# A nanobody against an NTF2 family protein from Actinomycetota

A phenylalanine on one of the target's strands is the landmark of this site, with side chains from the binder's CDR1, CDR2 and framework gathered around its ring. The target is a nuclear transport factor 2 (NTF2) family protein from Actinomycetota, possibly a single domain of it, and the binder is a nanobody. All structures and binding outcomes here are computed, and none is measured.

Target sequence: MTPQEIAEKHINAVSAGDPVLMAADYADDAILIRGSDTYFGKTEIYGYFKSVPERLGTAEVEFTNVEIKGNTIVFDWRISNSSANASGQDHLVIANGLIVKQEVFLKESDF

Starting nanobody: EVQLVESGGGLVQPGGSLRLSCAASGSISSFEIMAWYRQAPGKGRELVAGINLGGKIYYADSVKGRFTISRDNAKNTLYLQMNSLRPEDTAVYYCAFYQRSSVTGPVEPYWGQGTLVTVSS

Structure prediction before any mutation:
């Protein structure tokens, strides 16, 4: 899959709240970094994604920008339909058609 | 700038032990993630063990209970203690040190040259 195809698939999986689909395009040895938390490998990343629907409750994730820079996907997001201020930017590195590294840069709130 | 040199590989019988070292040419105290990978001939590289800045440790299922990752910031060295070695552990082992990426894009990790571990009767 191209980085563009991965970005579209991942955004759709987040919108559907489907942790299996969210984790589908990650390499088995991928690393996800979010604040002080590190998720090593696809199994731990899947565990994090299983927590996402509960943490959101009735709020939804809005993707406000998606940019492809070579083998890196950059997307900006915010929590919509909520009074809470939460936003961030994610950098996803793609290798061999899979996400191998993701770094979450939180801009507002402790989502 | 930071150079990583692995050592401690070699030939060992099944059930034996080896201790791998990854010596850094500079301070390791600011790296977000330090990890050991391995690559057997004709296979993809796999993550074996990792440690983050906060001390969280990860092991691949295939090595859990047999391998122990540790670091010594005073010596700028990452270690992998490998016990109860099996023929399936035969591979070139690499250390990788990950910096925090900037908002302008990811920064590639530093890699060592690799050290060969052969487990054979």
């Amino acid at each position: 899959m191209t980085p563009q195809e991965i970005a579209e698939k991942h955004i759709n999986a987040v919108s559907a709240g489907d942790p299996v689909l969210m984790a589908a395009d990650y390499a088995d040895d991928a690393i996800l970094i979010r604040g002080s938390d590190t998720y090593f490998g696809k199994t731990e990343i899947y565990g994090y994604f299983k927590s996402v629907p509960e943490r959101l409750g009735t709020a939804e994730v809005e993707f406000t920008n998606v940019e492809i820079k070579g083998n890196t996907i950059v997307f900006d997001w915010r929590i919509s339909n909520s009074s809470a201020n939460a936003s961030g930017q994610d950098h996803l590195v793609i290798a061999n058609g899979l996400i191998v590294k993701q770094e979450v840069f939180l801009k507002e709130s402790d989502f | 700038e930071v150079q990583l040199v692995e050592s401690g590989g070699g030939l060992v019988q099944p059930g034996g032990s080896l201790r791998l070292s990854c010596a850094a040419s500079g301070s390791i105290s600011s790296f977000e993630i330090m990890a050991w990978y391995r690559q057997a001939p004709g296979k993809g590289r796999e993550l074996v063990a990792g440690i983050n800045l906060g001390g969280k440790i990860y092991y691949a299922d295939s090595v859990k209970g047999r391998f122990t990752i540790s670091r010594d910031n005073a010596k700028n060295t990452l270690y992998l203690q490998m016990n109860s070695l099996r023929p399936e552990d035969t591979a070139v082992y690499y250390c990788a040190f990950y910096q925090r990426s900037s908002v302008t894009g990811p920064v590639e990790p530093y890699w060592g040259q690799g050290t060969l571990v052969t487990v054979s009767s």

Residues are numbered sequentially along each chain, with no antibody numbering scheme. In the starting model, binder Ile33, Leu47, Lys56 and Tyr58 surround that phenylalanine, target Phe40. Binder Lys56 also forms a salt bridge with target Glu44 and a hydrogen bond to the backbone of target Thr38, while CDR3 reaches target Ile31, Val93 and Glu103. Each candidate is made from the best design so far and compared with it.

## CDR1 and CDR2 around target Thr38 and Phe40

The first candidate changes binder Ile33 to Gln. This CDR1 isoleucine rests against target Ile31, Ile33, Thr38 and Phe40. Predicted binding under the change is severely impaired, and the glutamine variant has no reliable placement on the target. The patch is mostly hydrophobic, so an amide probably gives up water there without finding good partners in return.

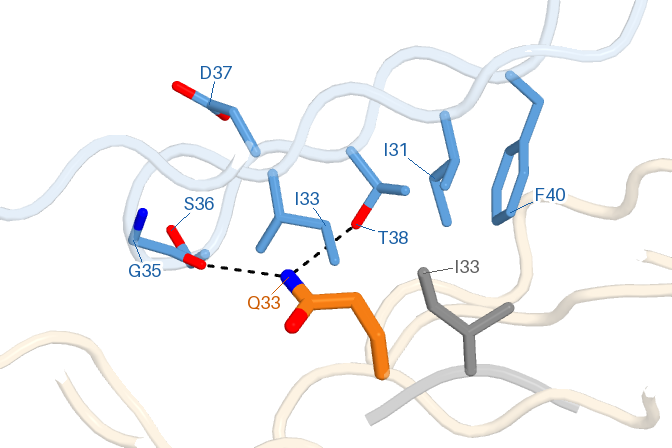
Binder Ile33 to Gln near target Ile31, Ile33, Thr38 and Phe40, with the old side chain gray, the new one orange and target residues blue. Each close-up shows one of several predicted models, with close polar atoms joined by dashes; some don't hold up in repeat predictions, and the text doesn't count them.

Binder Tyr58 in CDR2 lies against target Phe40, and the next candidate changes it to Asn. Introducing asparagine greatly decreases the predicted affinity. The model no longer settles on a bound arrangement. A short polar side chain presumably cannot replace the broad surface that one aromatic ring offers another.

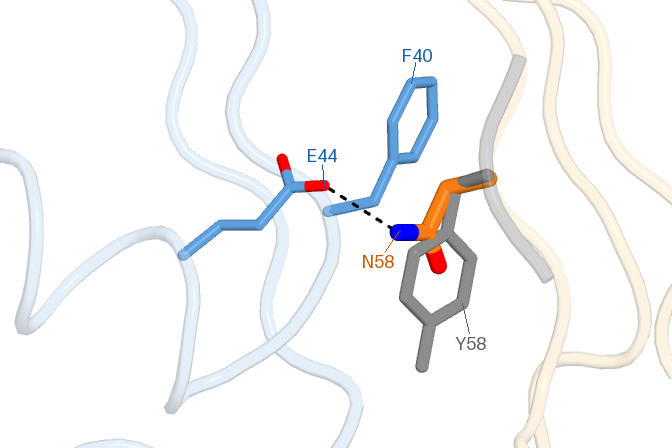
Binder Tyr58 to Asn, with target Phe40 and Glu44.

Also in CDR2, binder Asn52 is changed to Asp. The asparagine touches target Thr38 and hydrogen-bonds to it. The complex bearing aspartate is predicted to be looser than that of the best design so far, and its geometry is uncertain. Aspartate keeps the shape but loses the amide's ability to donate a hydrogen bond, and it brings a negative charge to an already acidic target. Either could account for the loss.

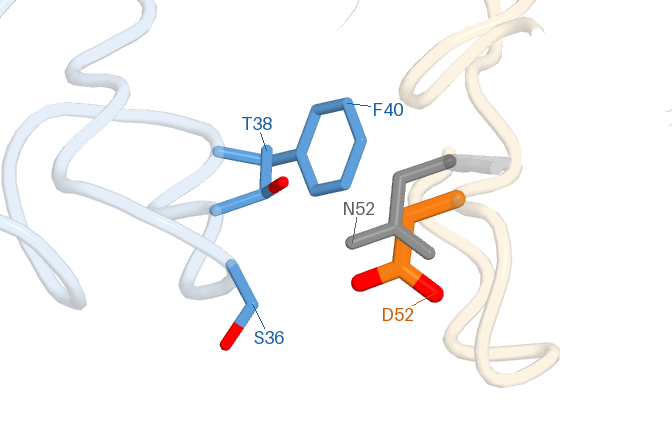
Binder Asn52 to Asp, with target Ser36, Thr38 and Phe40.

Another CDR2 candidate changes binder Gly50, which only grazes target Phe40, to Thr. Carrying threonine, the binder is predicted to bind far worse. No trustworthy pose emerges. The likely explanation is that glycine leaves room for the target's ring, and that a branched side chain intrudes on that space.

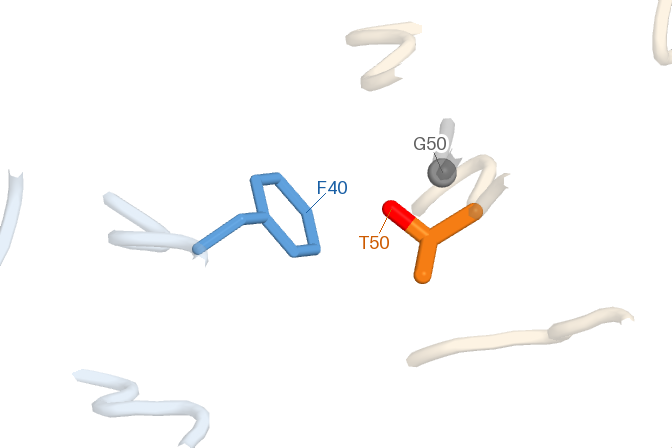
Binder Gly50 to Thr beside target Phe40.

The next candidate pairs binder Gly50 to Leu with Ser101 to Ile in CDR3. The glycine sits at the edge of target Phe40, and the serine hydrogen-bonds to target Glu103 through its backbone and side chain. The expectation is that the pair weakens binding greatly. The variant cannot be placed with confidence, and the effects of the changes cannot be separated. Crowding by leucine would fit the threonine result, but isoleucine also removes the serine's hydroxyl.

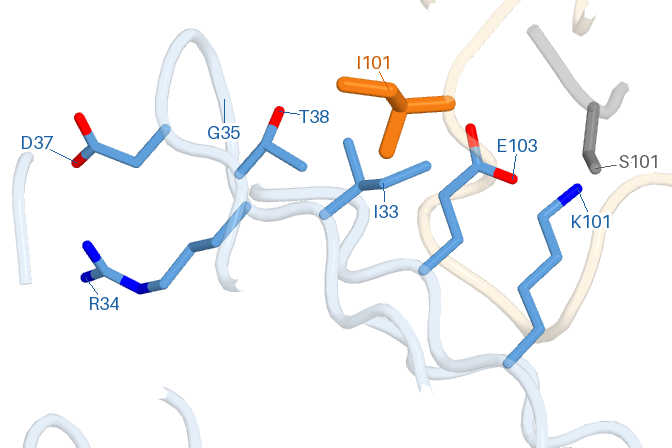
Binder Ser101 to Ile, with the variant laid onto the earlier design's pose, near target Ile33, Lys101 and Glu103.

## The middle of CDR3 near target Glu103 and Phe105

Binder Ser101, the hydrogen-bond partner of target Glu103, is next changed to Tyr with nothing else altered. Modelled binding under this change is impaired, and no dependable bound structure results. Tyrosine keeps a hydroxyl but holds it much farther from the backbone. A small residue may simply fit this part of the loop better than a bulky one.

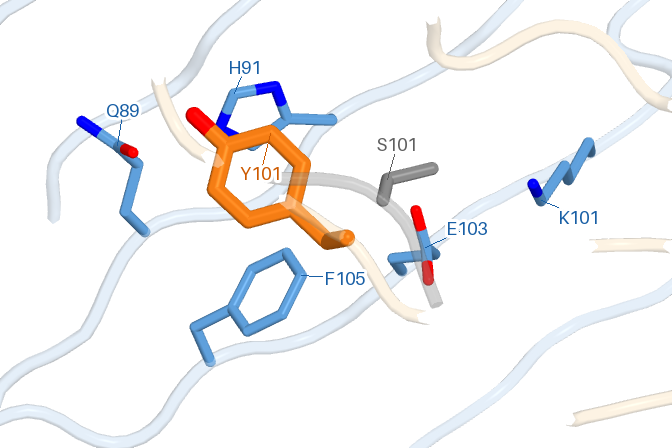
Binder Ser101 to Tyr, with target His91, Lys101, Glu103 and Phe105.

Its neighbour, binder Ser102, brushes target Phe105 and is changed to Asn. Introducing asparagine leaves the predicted affinity about the same. The new side chain makes only glancing contact with target His91 and Phe105, suggesting a peripheral position where either small polar residue serves. Ser102 stays.

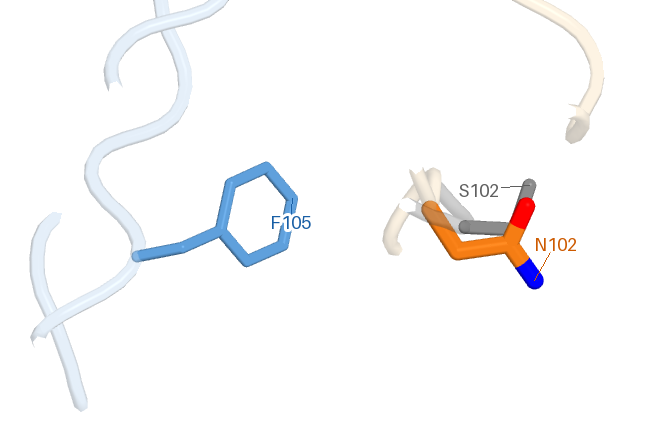
Binder Ser102 to Asn beside target Phe105.

One step along CDR3, binder Val103 is changed to Pro. The valine has only faint contact with target Gln89 and His91. The complex bearing proline is predicted to be tighter than that of the best design so far. The proline ring settles against target Phe105, a common pairing with aromatic side chains, and its restricted backbone may also steady the loop. Pro103 is carried forward.

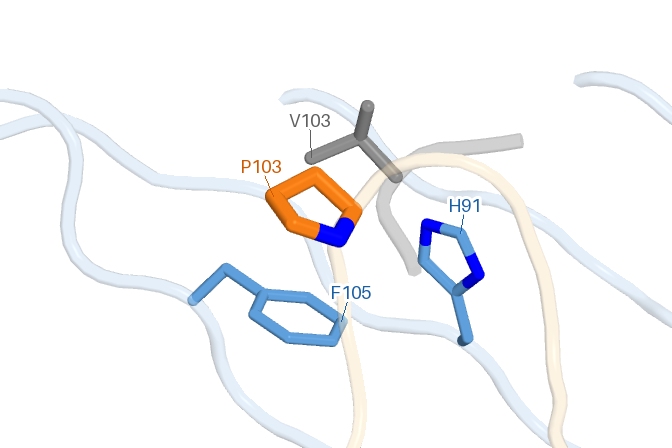
Binder Val103 to Pro, with target His91 and Phe105.

## Around target Ile31 and Ile33, and the return strand of CDR3

Back in CDR1, binder Ile33 is changed to Val at its contact with target Ile31, Ile33, Thr38 and Phe40. Carrying valine, the binder is expected to bind much like the best design so far. Valine reaches the same target residues. Elsewhere, binder Leu47 picks up target Asp29 and binder Val107 picks up target Val93, while binder Pro106 loses target Thr72. A branched hydrocarbon seems to suffice here even when it is a carbon shorter. Ile33 is retained.

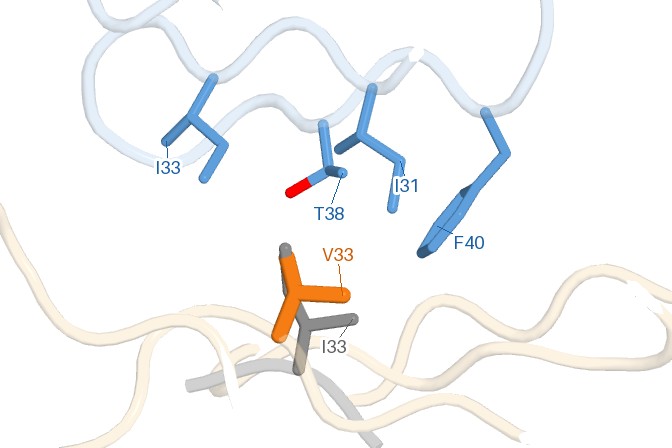
Binder Ile33 to Val, with target Ile31, Ile33, Thr38 and Phe40.

The following candidate changes binder Tyr98 to Gln and Pro106 to Gly, both in CDR3. The tyrosine leans on target Ile31, and the proline on target Thr72 and Val93. The prediction is that the pair weakens binding. Gln98 trades the Ile31 contact for packing and a hydrogen bond with target Lys101, and Gly106 merely skims target His91. Binder Arg100 gains contact with target Phe105 and a hydrogen bond to the backbone of target Val104. These gains apparently do not make up for the lost hydrophobic contacts or a more flexible loop, though neither change can be singled out.

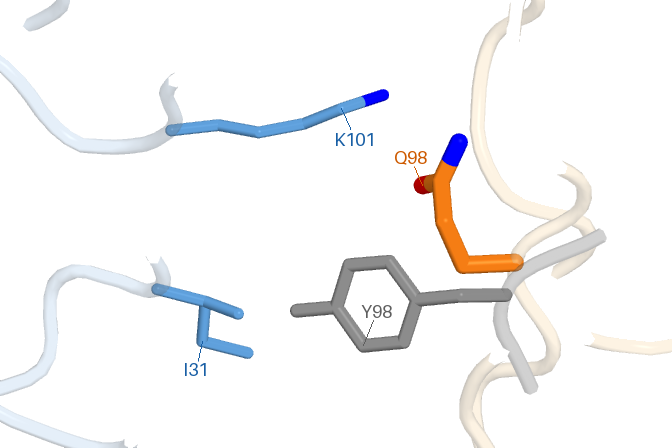
Binder Tyr98 to Gln, with target Ile31 and Lys101.

Near the end of CDR3, binder Pro109 makes no lasting contact with the target and is changed to Val. Predicted binding under this change is improved. Valine also stays clear of the target, but the loop's contacts shift. Binder Val107 now lies against target Ile33 and Glu103 and gains a backbone hydrogen bond to Glu103. Binder Ser101 loses its hydrogen bond to that glutamate, and binder Pro106 leaves target Thr72. Removing the proline probably lets this stretch align better with the target's strand. Val109 joins Pro103 in the best design so far.

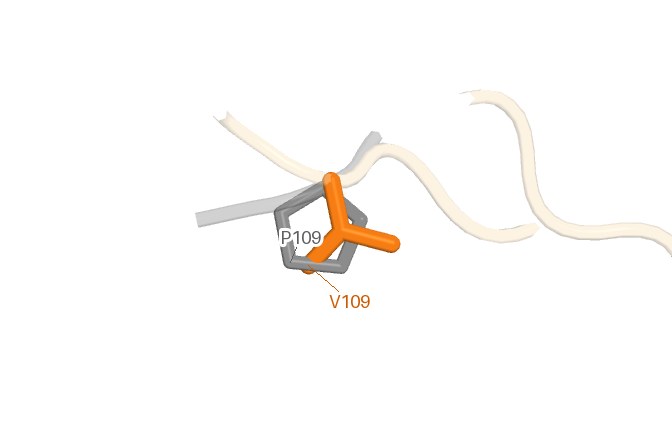
Binder Pro109 to Val, with no target residue close enough to be drawn.

Binder Val107 is then changed to Thr. The valine contacts target Ile33 and Glu103, and its backbone hydrogen-bonds to target Lys101 and Glu103. Introducing threonine leaves the computed affinity essentially unchanged. The backbone bonds and packing against Glu103 persist, and the hydroxyl adds hydrogen bonds to Lys101 and Glu103, but the contact with target Ile33 disappears. The polar gain and hydrophobic loss seem to cancel, and this candidate is not carried forward.

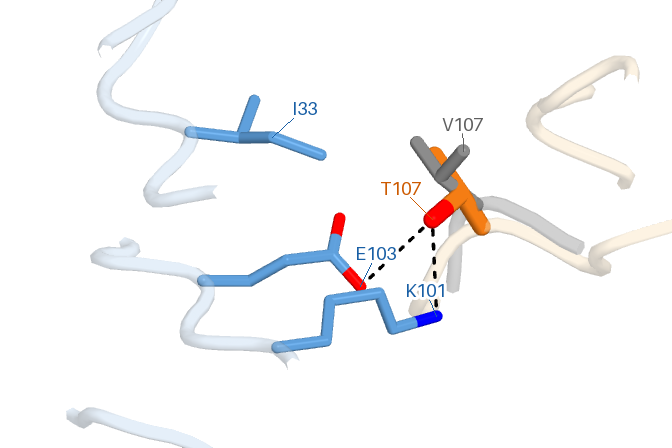
Binder Val107 to Thr, with target Ile33, Lys101 and Glu103.

The next candidate changes binder Ile33 to Glu. At this stage the isoleucine sits against target Ile33, Thr38 and Phe40. The complex bearing glutamate is predicted to be far looser, with no credible pose. Burying a charge against this patch is probably costly. Together with the glutamine and valine results, this points to a need for a nonpolar side chain.

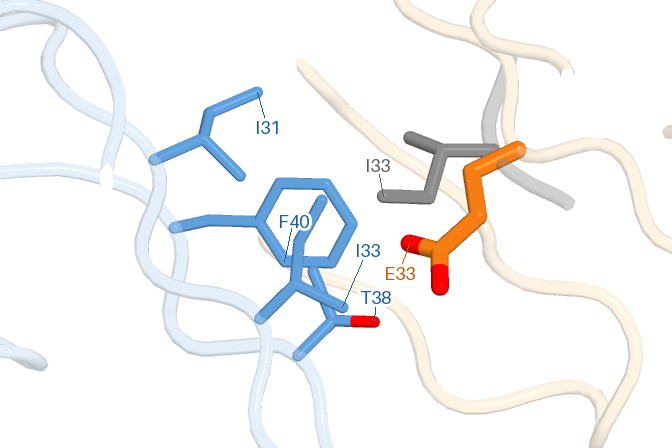
Binder Ile33 to Glu, with the variant laid onto the earlier design's pose, near target Ile31, Ile33, Thr38 and Phe40.

Binder Tyr98, which rests on target Ile31, is changed to Trp. Carrying tryptophan, the binder is predicted to bind about as well as the best design so far. The larger ring keeps the Ile31 contact and extends to target Lys101. Either large aromatic appears to cover this spot adequately, and Tyr98 stays.

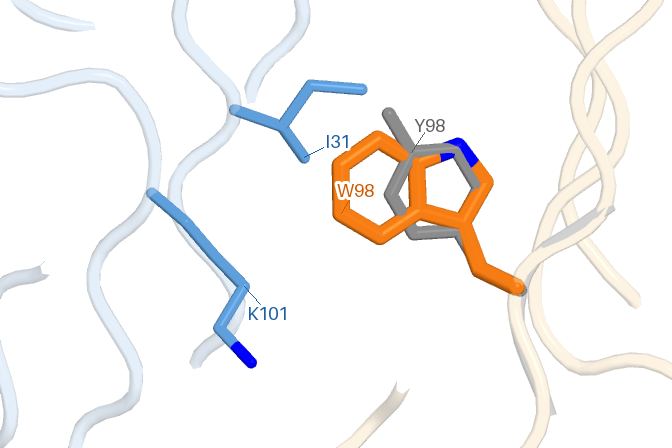
Binder Tyr98 to Trp, with target Ile31 and Lys101.

## CDR3 and CDR2 between target Glu103 and Thr38

A further candidate combines binder Tyr98 to His with Val107 to Met. The tyrosine covers target Ile31, while the valine touches target Ile33 and Glu103 and makes backbone hydrogen bonds to target Lys101 and Glu103. The pair is expected to weaken binding sharply. His98 loses Ile31 and scarcely reaches Lys101. Met107 keeps only the backbone bond to Glu103. Histidine may be too small and polar, and methionine lacks the branching near the backbone that suits valine and threonine to a strand. The share due to each is unknown.

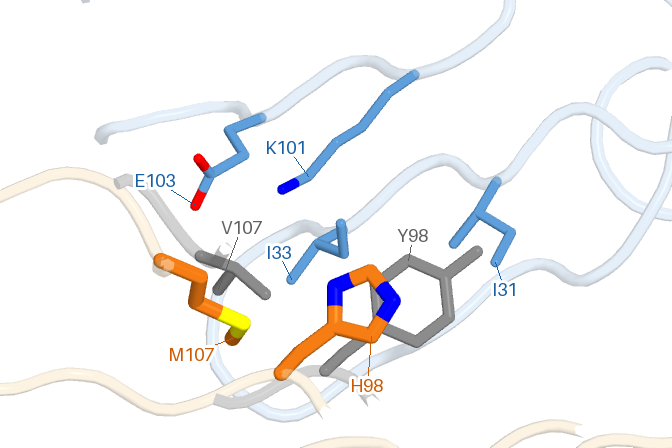
Binder Tyr98 to His and Val107 to Met, with target Ile31, Ile33, Lys101 and Glu103.

In CDR2, binder Asn52, which touches and hydrogen-bonds to target Thr38, is changed to His. Predicted binding under this change is heavily impaired, and the model finds no convincing placement. Histidine can donate a hydrogen bond, but its ring is bulkier and presents its polar atoms differently. Taken with the aspartate result, this suggests that both the size and the neutral amide of asparagine matter.

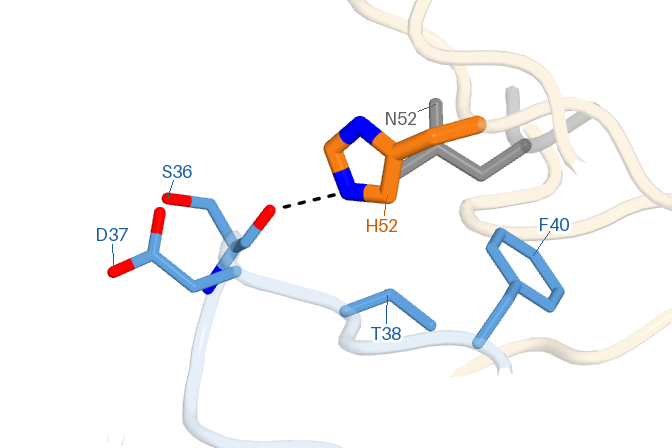
Binder Asn52 to His, with target Ser36, Asp37, Thr38 and Phe40.

Another CDR3 candidate combines binder Gly105 to Val with Val107 to Thr. The glycine has no persistent target contact. The valine lies against target Ile33 and Glu103, with backbone hydrogen bonds to target Lys101 and Glu103. Introducing the pair increases the predicted affinity. Thr107 keeps the backbone bonds and adds side-chain hydrogen bonds to Lys101 and Glu103. Val105 only lightly touches target Glu103 and Phe105, but binder Pro106 now nestles against target His91 and Phe105. Since Thr107 alone made little difference, the gain probably comes from Val105 shaping the loop, by itself or together with the threonine. Both changes are kept.

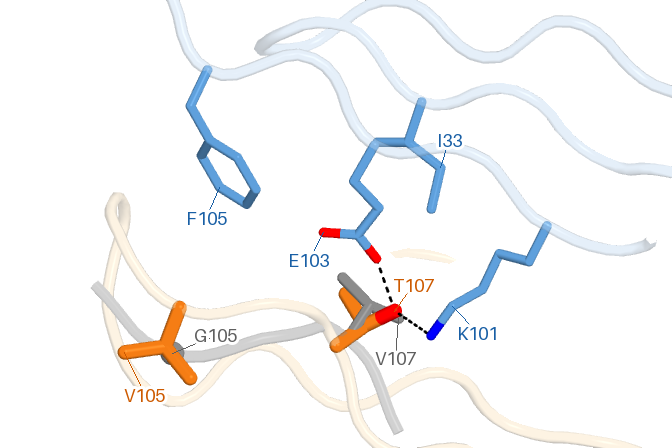
Binder Gly105 to Val and Val107 to Thr, with target Ile33, Lys101, Glu103 and Phe105.

## The whole interface

The best design overall carries Val103 to Pro, Gly105 to Val, Val107 to Thr and Pro109 to Val, all in CDR3. It is predicted to bind far better than the starting nanobody, and its interface is modelled with confidence.

Final nanobody: EVQLVESGGGLVQPGGSLRLSCAASGSISSFEIMAWYRQAPGKGRELVAGINLGGKIYYADSVKGRFTISRDNAKNTLYLQMNSLRPEDTAVYYCAFYQRSSPTVPTEVYWGQGTLVTVSS

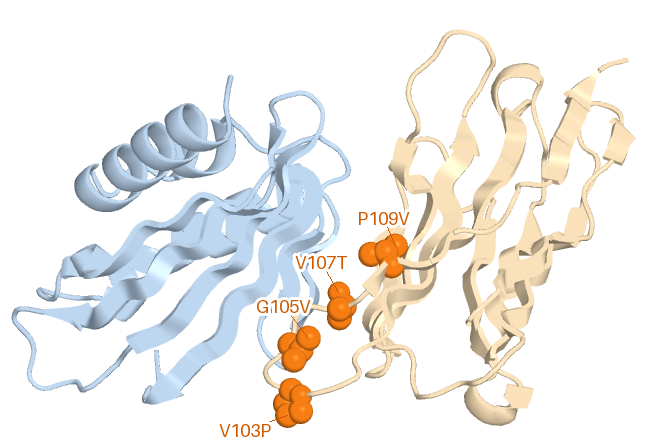
The final complex, with the target pale blue, the binder pale orange and the side chains that differ from the start as orange spheres.

## What this target wants from a binder

Around target Ile33, Thr38 and Phe40, the predictions favor a branched hydrophobic residue at binder position 33, an aromatic ring at 58 and glycine at 50. They favor asparagine at 52, which in the final model hydrogen-bonds to target Thr38 and the backbone of target Ser36. Binder Leu47 and Lys56 also flank Phe40, and the lysine pairs with target Glu44, though neither was varied.

In CDR3, the predictions favor tyrosine or tryptophan at 98 over target Ile31, and valine or threonine at 107, where the backbone bonds to target Lys101 and Glu103. In the final model, binder Pro106 meets target His91 and Phe105, and binder Arg100 forms a salt bridge with target Glu103. Binder Pro103, Val105 and Val109 have little direct contact in that model, so their value probably lies in the shape they give the loop.

The predictions argue against polar or charged residues at binder position 33, added bulk at 50 or 101, aspartate or histidine at 52, and a small polar residue at 58. They also disfavor replacing Tyr98 with a smaller polar residue, although that was only tried alongside other changes.